# Editing a nanobody against a phosphoribosyltransferase

Target phosphoribosyltransferase: MKIRNYSWNDFDAAVMASQRPEGKSLYGLPRGGLIFAVALSHKYNLPLIDYPDSHTILIDDIADKGKNIYKARQQFGLLTAVVLVKRHSCRASNILFIEEVKTEDWIVFPWENKEKAQEDYRQYISRK

Starting nanobody, numbered sequentially rather than by an antibody scheme: QVQLVESGGGLVQAGDSLTLSCAASGRSISRYTMGWFRQHPGKEREFVASIKWSGNSTYYADSVKGRFTISRDDVKNMVYLQMNSLKPEDTAVYYCAASDSEGFVRYADDIDYWGQGTQVTVSS

Predicted structure:
């Protein structure tokens, strides 16, 4: 298991490579999904909303086990999700993604505090 | 089950253009995300470009953006890399790559099939 640093340049490239979400509004899953949702909202002129409806697209940074997406779907319905990174082992349905990771490598996004992220990684490894 | 064969490499001067081709066989590439990686002497393979099997979406490494263009022709089962404004630091062995992923694939560990590679040398 390695650490993969996801840079701001990687983020810019991902937004540039994205397709317009097929919906009428965006809902960013806190916290990392908010950053991607803002970028997509600006690029495609799609509103960010506080309460999803049936035409809303969920936005997140990573779908590892899909926990945050599952929680949102319990509250707001079976909405399509768009993420920067999807882990291949994630079995949640209707997740569109910019990039897939087939390994168990730890992803550190550029908005994360690097010292905190390294500590979180060490704690995760120690519990295995 | 997918075999990939690169061609079009060679020796060029800085500022020149070159087009690499990747011929796929065994299966149609219409369900594969295709890409190009390169390997500098003594280093690991690094990502260059990727093109999804659906839509016109492409993804480029920062070092080649604006200079390189990936394209695909699913009827001919071909992938291309147009390389413009070549620099000496572009000197490498270039590999065609395929993944059954629906998304872009930028890490060598996530690639399912590799070509044999073609050498590109850019002299100053």
């Amino acid at each position: 298991m390695k650490i993969r640093n996801y840079s701001w340049n990687d983020f810019d490239a991902a937004v540039m490579a994205s397709q317009r979400p097929e919906g009428k509004s965006l809902y960013g899953l806190p916290r990392g999904g908010l950053i991607f949702a803002v970028a997509l909202s600006h690029k495609y002129n799609l509103p960010l909303i506080d309460y999803p409806d049936s035409h809303t697209i969920l936005i997140d940074d990573i779908a590892d086990k899909g926990k945050n997406i599952y929680k949102a779907r319990q509250q707001f319905g079976l909405l399509t999700a768009v993420v920067l990174v999807k882990r291949h082992s994630c079995r949640a349905s209707n997740i569109l993604f910019i990039e897939e990771v087939k390994t168990e490598d730890w992803i550190v996004f550029p908005w994360e505090n690097k010292e905190k992220a390294q500590e979180d990684y060490r704690q995760y490894i120690s519990r295995k | 089950q997918v075999q990939l064969v690169e061609s079009g490499g060679g020796l060029v001067q800085a500022g020149d253009s070159l087009t690499l081709s990747c011929a796929a066989s065994g299966r149609s590439i219409s369900r594969y995300t295709m890409g190009w990686f390169r390997q500098h002497p003594g280093k690991e393979r690094e990502f260059v470009a990727s093109i999804k099997w659906s839509g016109n979406s492409t993804y480029y490494a920062d070092s080649v953006k604006g200079r390189f263009t990936i394209s695909r022709d699913d009827v001919k089962n071909m992938v291309y890399l147009q390389m413009n404004s070549l620099k000496p630091e572009d000197t490498a062995v270039y590999y065609c790559a395929a993944s059954d992923s629906e998304g872009f694939v930028r890490y060598a560990d996530d690639i399912d099939y590799w070509g044999q590679g073609t050498q590109v040398t850019v002299s100053s």

All structures, and all verdicts on whether an edit strengthened, weakened or maintained binding, were computed rather than measured.

## CDR2 and the middle of CDR3

The first candidate changed Ser57 to Arg in the binder's CDR2 loop, with Ser101 to Phe and Glu102 to Met in CDR3, and it ranked lower than the starting design. Ser101 had hydrogen-bonded to target Glu100, Glu102 had rested against target Phe97, and Ser57 had only grazed the surface. The candidate could not be placed reliably. Losing the hydroxyl at 101 may have hurt, but no single edit could be blamed.

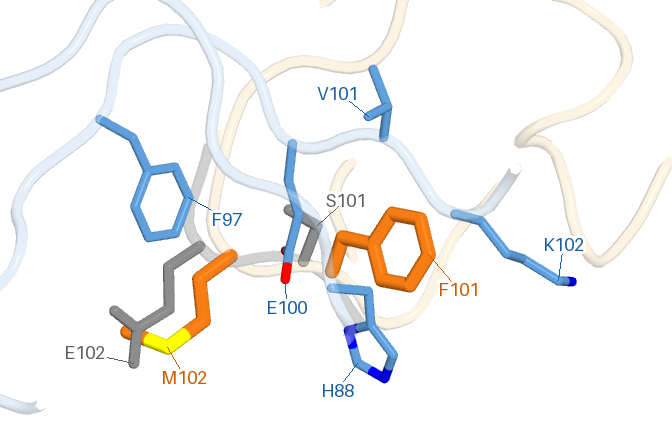
Ser101 to Phe and Glu102 to Met near target Phe97 and Glu100, with old side chains gray, new ones orange and target residues blue. Each close-up shows one of several predicted models, with close polar atoms joined by dashes; some don't hold up in repeat predictions, and the text doesn't count them.

Tyr59 to Trp, Ser101 to Ala and Gly103 to Asp together were predicted to destabilize the complex greatly. Tyr59, in CDR2, had lain against the target's helical Ala13 and Ala14 and strand residue Ile98, while hydrogen-bonding to the backbone of target Asp10. Gly103 had sat lightly beside target Phe97 and Ile98, where a charged side chain might fit poorly. No dependable pose emerged to test that idea.

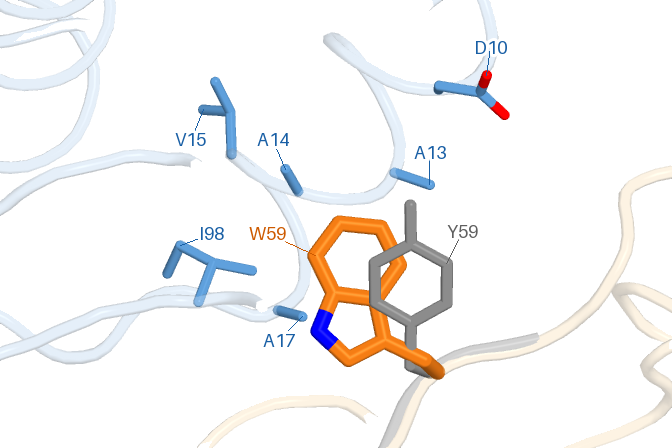
Tyr59 to Trp, overlaid on the earlier pose, near target Asp10, Ala13, Ala14 and Ile98.

Gly55 to Thr, in CDR2, left the ranking about level. The glycine had made no steady contact, and the threonine only brushed Gln19 in a target loop, apparently too lightly to matter. The starting design remained the running best.

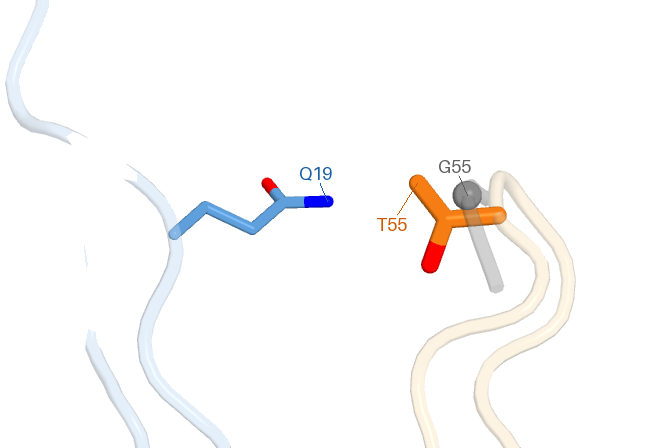
Gly55 to Thr beside target Gln19.

## The tyrosines facing the target's helix and strands

With Tyr107 to Pro in CDR3, the candidate ranked far lower. The tyrosine had packed against Arg4 on a target strand, a natural pairing of an aromatic ring with a long, flat-tipped side chain. Proline removes that ring and constrains the backbone, either of which could have upset the loop, although the new arrangement was uncertain.

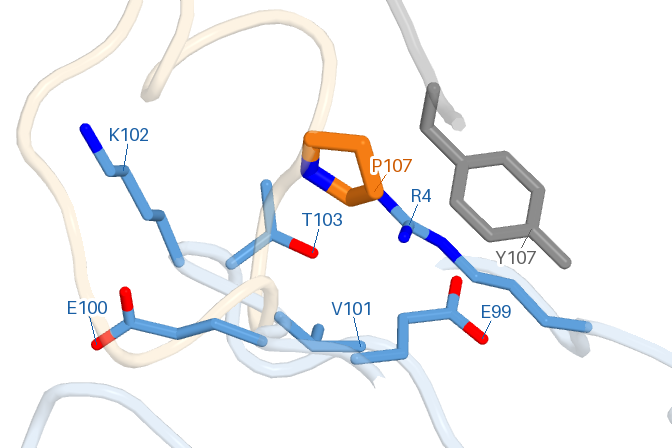
Tyr107 to Pro, overlaid on the earlier pose, near target Arg4 and Glu99 through Thr103.

Tyr59 to Gly was predicted to destabilize the complex. Glycine has no side chain to cover target Ala13, Ala14 and Ile98 or to reach the Asp10 backbone. The pose was unresolved, but this single edit suggested that covering the nonpolar patch mattered.

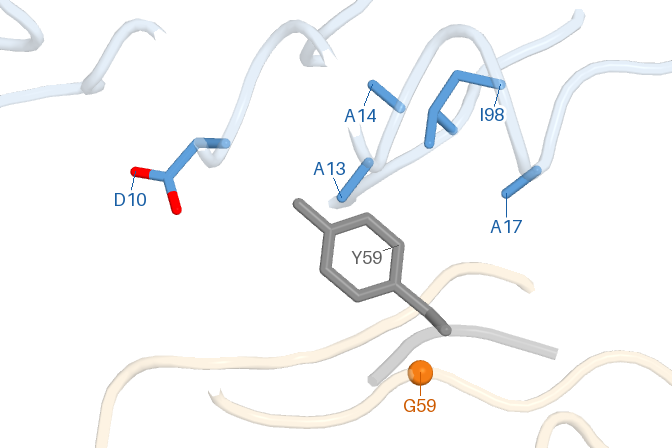
Tyr59 to Gly opposite target Asp10, Ala13, Ala14 and Ile98.

A candidate combining Tyr59 to His, Asp100 to Thr and Arg106 to Gly ranked far below the running best. In CDR3, Asp100 had formed a salt bridge with target Lys102, and Arg106 had paired with target Asp10 and Glu99. The edits removed these complementary charges and put a smaller, more polar ring at 59. Any of them could have contributed, and no trustworthy placement was found.

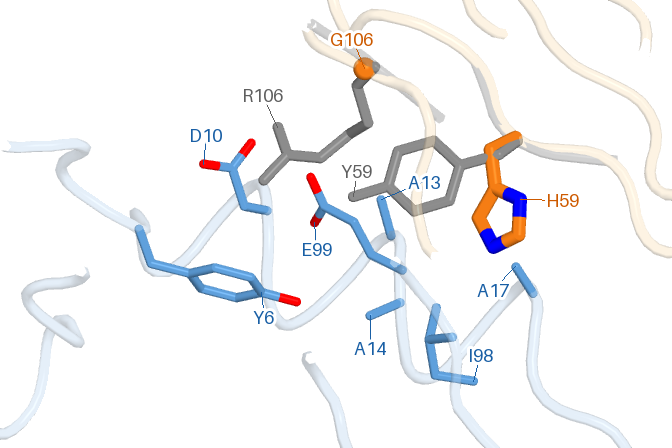
Tyr59 to His and Arg106 to Gly, overlaid on the earlier pose, near target Asp10, Ile98 and Glu99.

Tyr107 to Asn ranked lower. Its contacts could not be established, but a short amide offers target Arg4 much less surface than a ring does. The drop was milder than with proline, consistent with one cost for losing the ring and another for restricting the backbone.

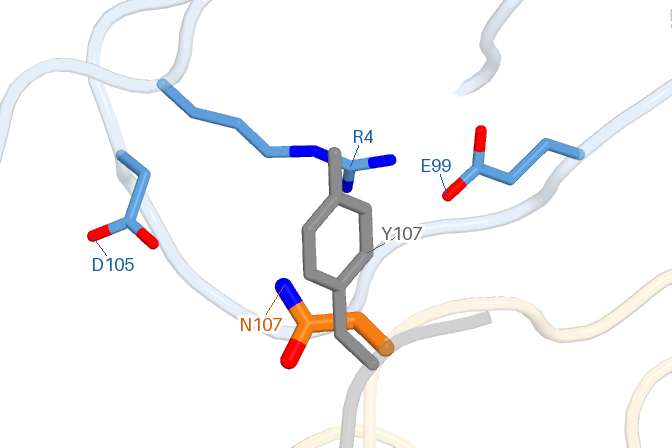
Tyr107 to Asn near target Arg4, Glu99 and Asp105.

## CDR2 along the helix and the Gln19 loop

Ser57 to Ala and Thr58 to Ala in CDR2, with Val105 to Phe in CDR3, ranked higher and became the running best. Ser57 and Thr58 had only skimmed the target around Ala17, and neither the new alanines nor either residue at 105 made steady contact.

Elsewhere, binder Tyr59 gained a hydrogen bond to target Asp10, having previously bonded to its backbone. Binder Phe104 lost a backbone hydrogen bond with target Glu100, while binder Asp110 stopped packing against target Lys102 and came near the like charge of Glu99. These mixed shifts did not explain the gain, which may have come indirectly through loop shape.

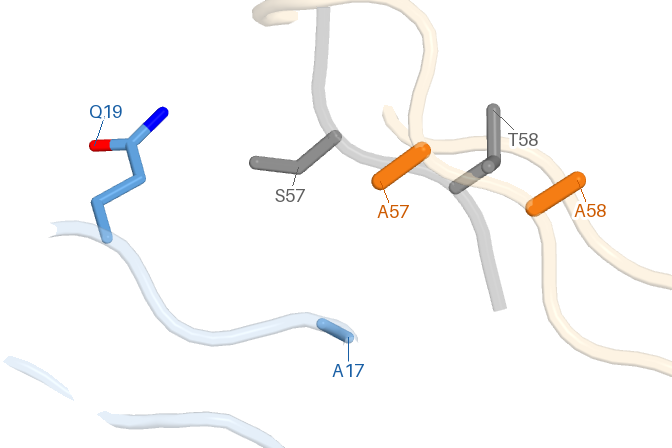
Ser57 to Ala and Thr58 to Ala near target Ala17 and Gln19.

On that new background, Lys52 to Tyr, Tyr59 to Phe and Gly103 to Arg were predicted to destabilize the complex severely. Position 52, in CDR2, stayed at the fringe of the interface. Phe59 still met target Ala13 but lacked the hydroxyl that had bonded to Asp10. Arg103 lay against target Phe97 and Ile98 and hydrogen-bonded to the Phe97 backbone.

However, binder Ser99 and Asp100 lost their links to target Lys102, and binder Glu102 came away from target Phe97. The arginine may have made its contacts at the expense of the surrounding loop, though its effect was not isolated.

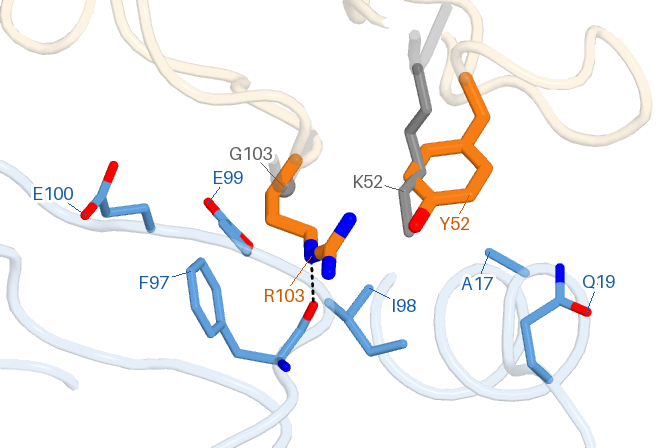
Gly103 to Arg and Lys52 to Tyr near target Ala17, Gln19, Phe97 and Ile98.

Gly55 to Thr was tried again, now alongside Ala57, Ala58 and Phe105, and it ranked higher and was carried forward. Where glycine had offered no steady contact, threonine now settled against target Gln19. The same edit had been neutral in the starting design, so the intervening edits may have positioned CDR2 to use the added side chain.

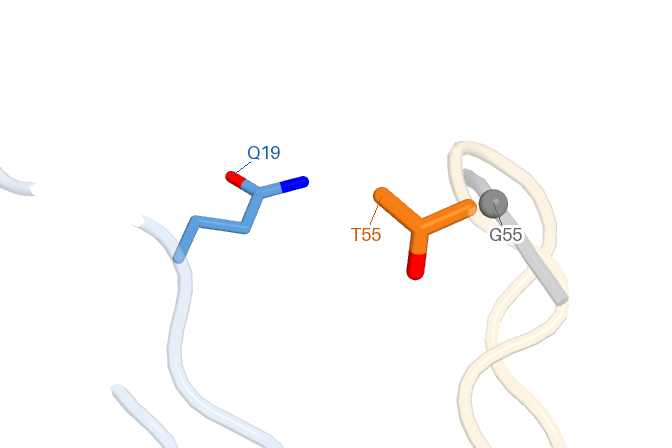
Gly55 to Thr next to target Gln19.

Tyr59 to Trp, on its own, was predicted to stabilize the complex and joined the running best. In the preceding design, the tyrosine had touched target Ala13 and hydrogen-bonded to the Asp10 backbone. The larger indole gave up that bond but spread over target Asp10, Ala13, Ala14 and Ile98, while framework residue Asp62 lost its packing against target Asn9.

Broader coverage of a mostly nonpolar patch plausibly outweighed those losses. The earlier setback involving Trp59 could therefore have reflected its companion edits or its different background.

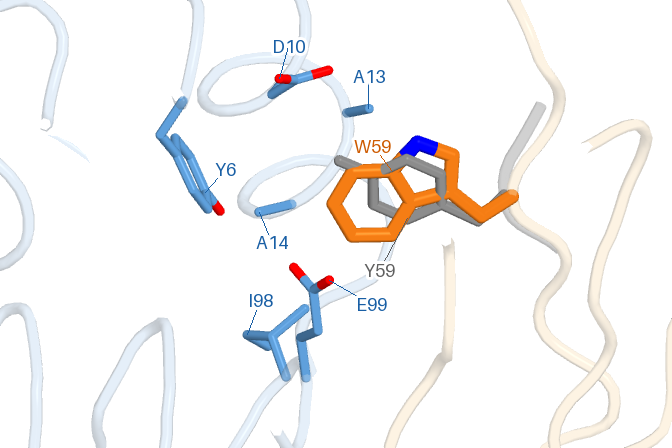
Tyr59 to Trp among target Asp10, Ala13, Ala14 and Ile98.

## CDR3 along the target strand and Lys102

Ser99 to Ala ranked about the same as the running best and was not kept. Removing the hydroxyl ended a hydrogen bond to target Lys102, leaving only a glancing contact. Binder Asp100 meanwhile exchanged its salt bridge with that lysine for a hydrogen bond from its own backbone. The contacts around Lys102 seemed able to rearrange at little cost.

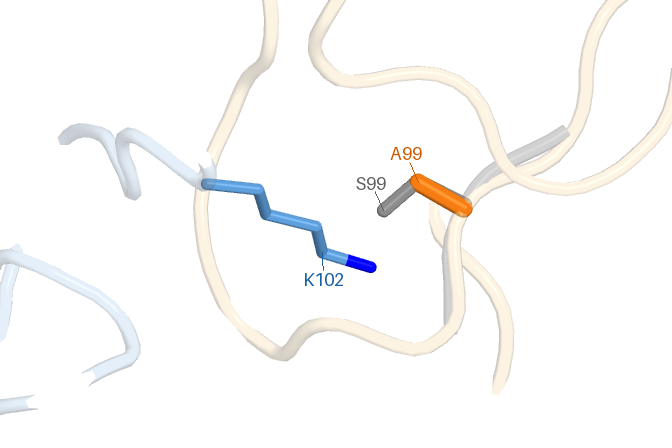
Ser99 to Ala beside target Lys102.

The combination of Lys52 to Pro, Ser101 to Gly and Phe104 to Pro ranked far lower. In the running best, Phe104 had nestled against target Ala17 and Ile98 and paired its backbone with those of Ile98 and Glu100. Proline lacks both the aromatic ring and the backbone NH used in such pairing. Ser101's bond to target Glu100 was also forfeited, and Pro52 may have distorted CDR2. Without a credible pose, these remained possibilities.

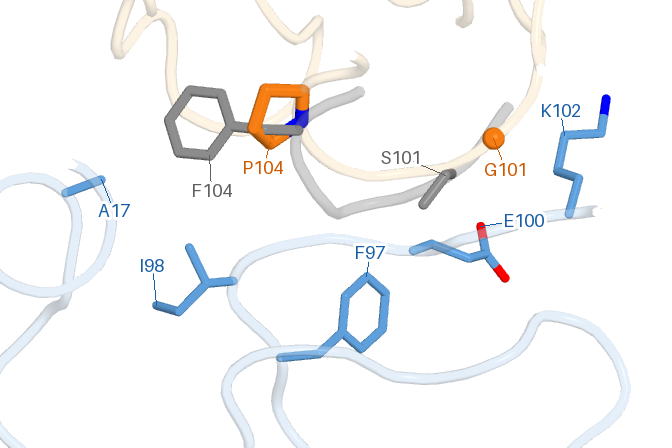
Phe104 to Pro and Ser101 to Gly near target Ala17, Ile98 and Glu100.

A large destabilization was predicted for Lys52 to Gln, Glu102 to Tyr and Tyr107 to Gln. Each position kept its target partner: Gln52 brushed Gln19, Tyr102 leaned on Phe97, and Gln107 met Arg4. The contacts thus did not account for the drop, although losing the ring at 107 echoed the proline and asparagine results.

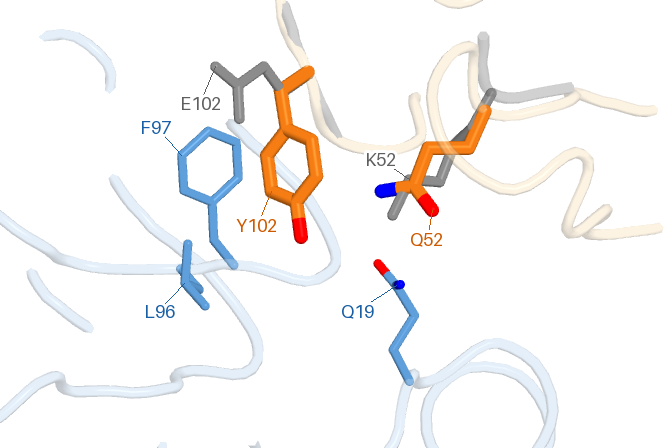
Glu102 to Tyr and Lys52 to Gln near target Gln19, Leu96 and Phe97.

Ala57 to Ile, Gly103 to Asn and Asp112 to Ile gave a candidate that ranked much lower. Asp112 had formed a salt bridge with target Lys102, which isoleucine cannot make. The other edits added bulk where small residues had just reached target Ala17, Phe97 and Ile98. Lost charge pairing and crowding were both plausible, but the binding geometry stayed uncertain.

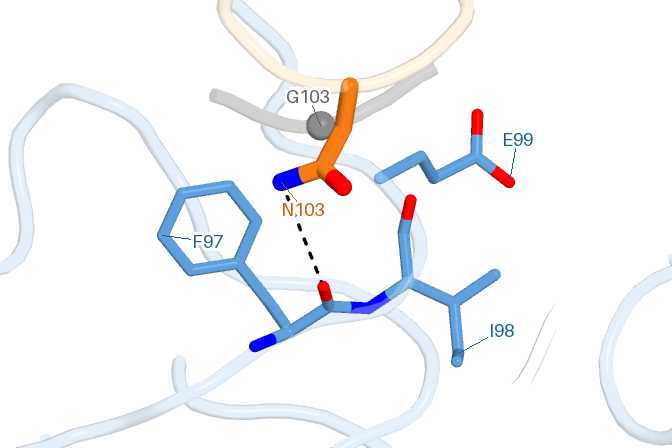
Gly103 to Asn beside target Phe97, Ile98 and Glu99.

Phe104 to Ile ranked lower. Isoleucine kept the packing and backbone bond with target Ile98 and reached Glu99, but lost the Ala17 contact and the backbone bond with Glu100. Binder Ala57 now met target Ala17, while binder Arg106 no longer packed against target Asp10. The shorter, branched side chain seemed less suited to spanning helix and strand.

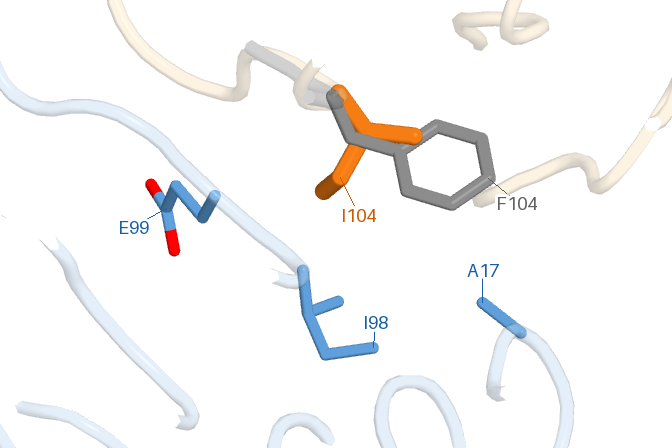
Phe104 to Ile near target Ala17, Ile98 and Glu99.

Phe104 to Trp was predicted to destabilize the complex. Tryptophan still covered target Ala17 and Ile98 and kept the backbone bond with Ile98, but the bond with Glu100 disappeared. The bigger ring may have nudged the loop off the strand. That bond had also vanished in an earlier candidate that ranked higher, so side-chain fit probably mattered too.

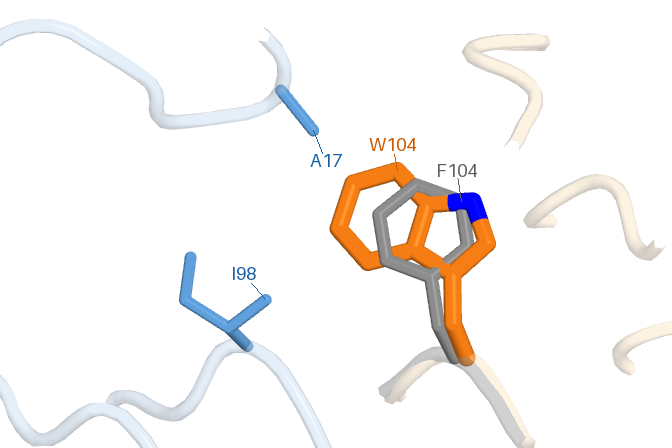
Phe104 to Trp against target Ala17 and Ile98.

## The whole interface

The best design overall carried Gly55 to Thr, Ser57 to Ala, Thr58 to Ala, Tyr59 to Trp and Val105 to Phe. It ranked far higher than the start, and its interface was predicted with confidence.

Final nanobody: QVQLVESGGGLVQAGDSLTLSCAASGRSISRYTMGWFRQHPGKEREFVASIKWSTNAAWYADSVKGRFTISRDDVKNMVYLQMNSLKPEDTAVYYCAASDSEGFFRYADDIDYWGQGTQVTVSS

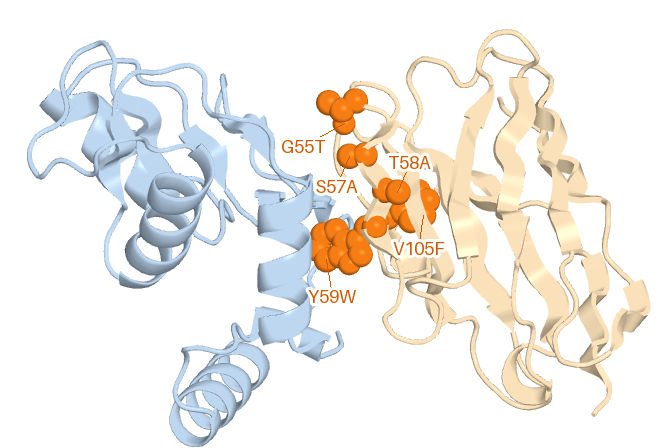
The final complex, with the target pale blue, the binder pale orange and side chains that differ from the start shown as orange spheres.

For this target, the predictions favored aromatic binder residues matched to their sites: Trp59 over target Ala13, Ala14 and Ile98, Phe104 between Ala17 and Ile98 with its backbone paired to the strand, and Tyr107 against Arg4. Thr55 against target Gln19 helped once Ala57, Ala58 and Phe105 were present, a group whose separate contributions remained unknown.

The favored design also kept complementary charges, with Arg106 facing target Asp10 and Glu99, Asp110 facing target Arg4, and Asp100 and Asp112 facing target Lys102. Asp109 paired with target Lys2, and Ser101 bonded to target Glu100. None of these binder residues was edited alone, whereas the Ser99 hydroxyl was removed alone and appeared dispensable.

The predictions argued against stripping the ring from binder position 59 or 107, and against a smaller or larger residue at 104. With less certainty, because the edits came in groups, they also disfavored replacing Gly103 or Ser101 and removing the CDR3 charges that formed salt bridges.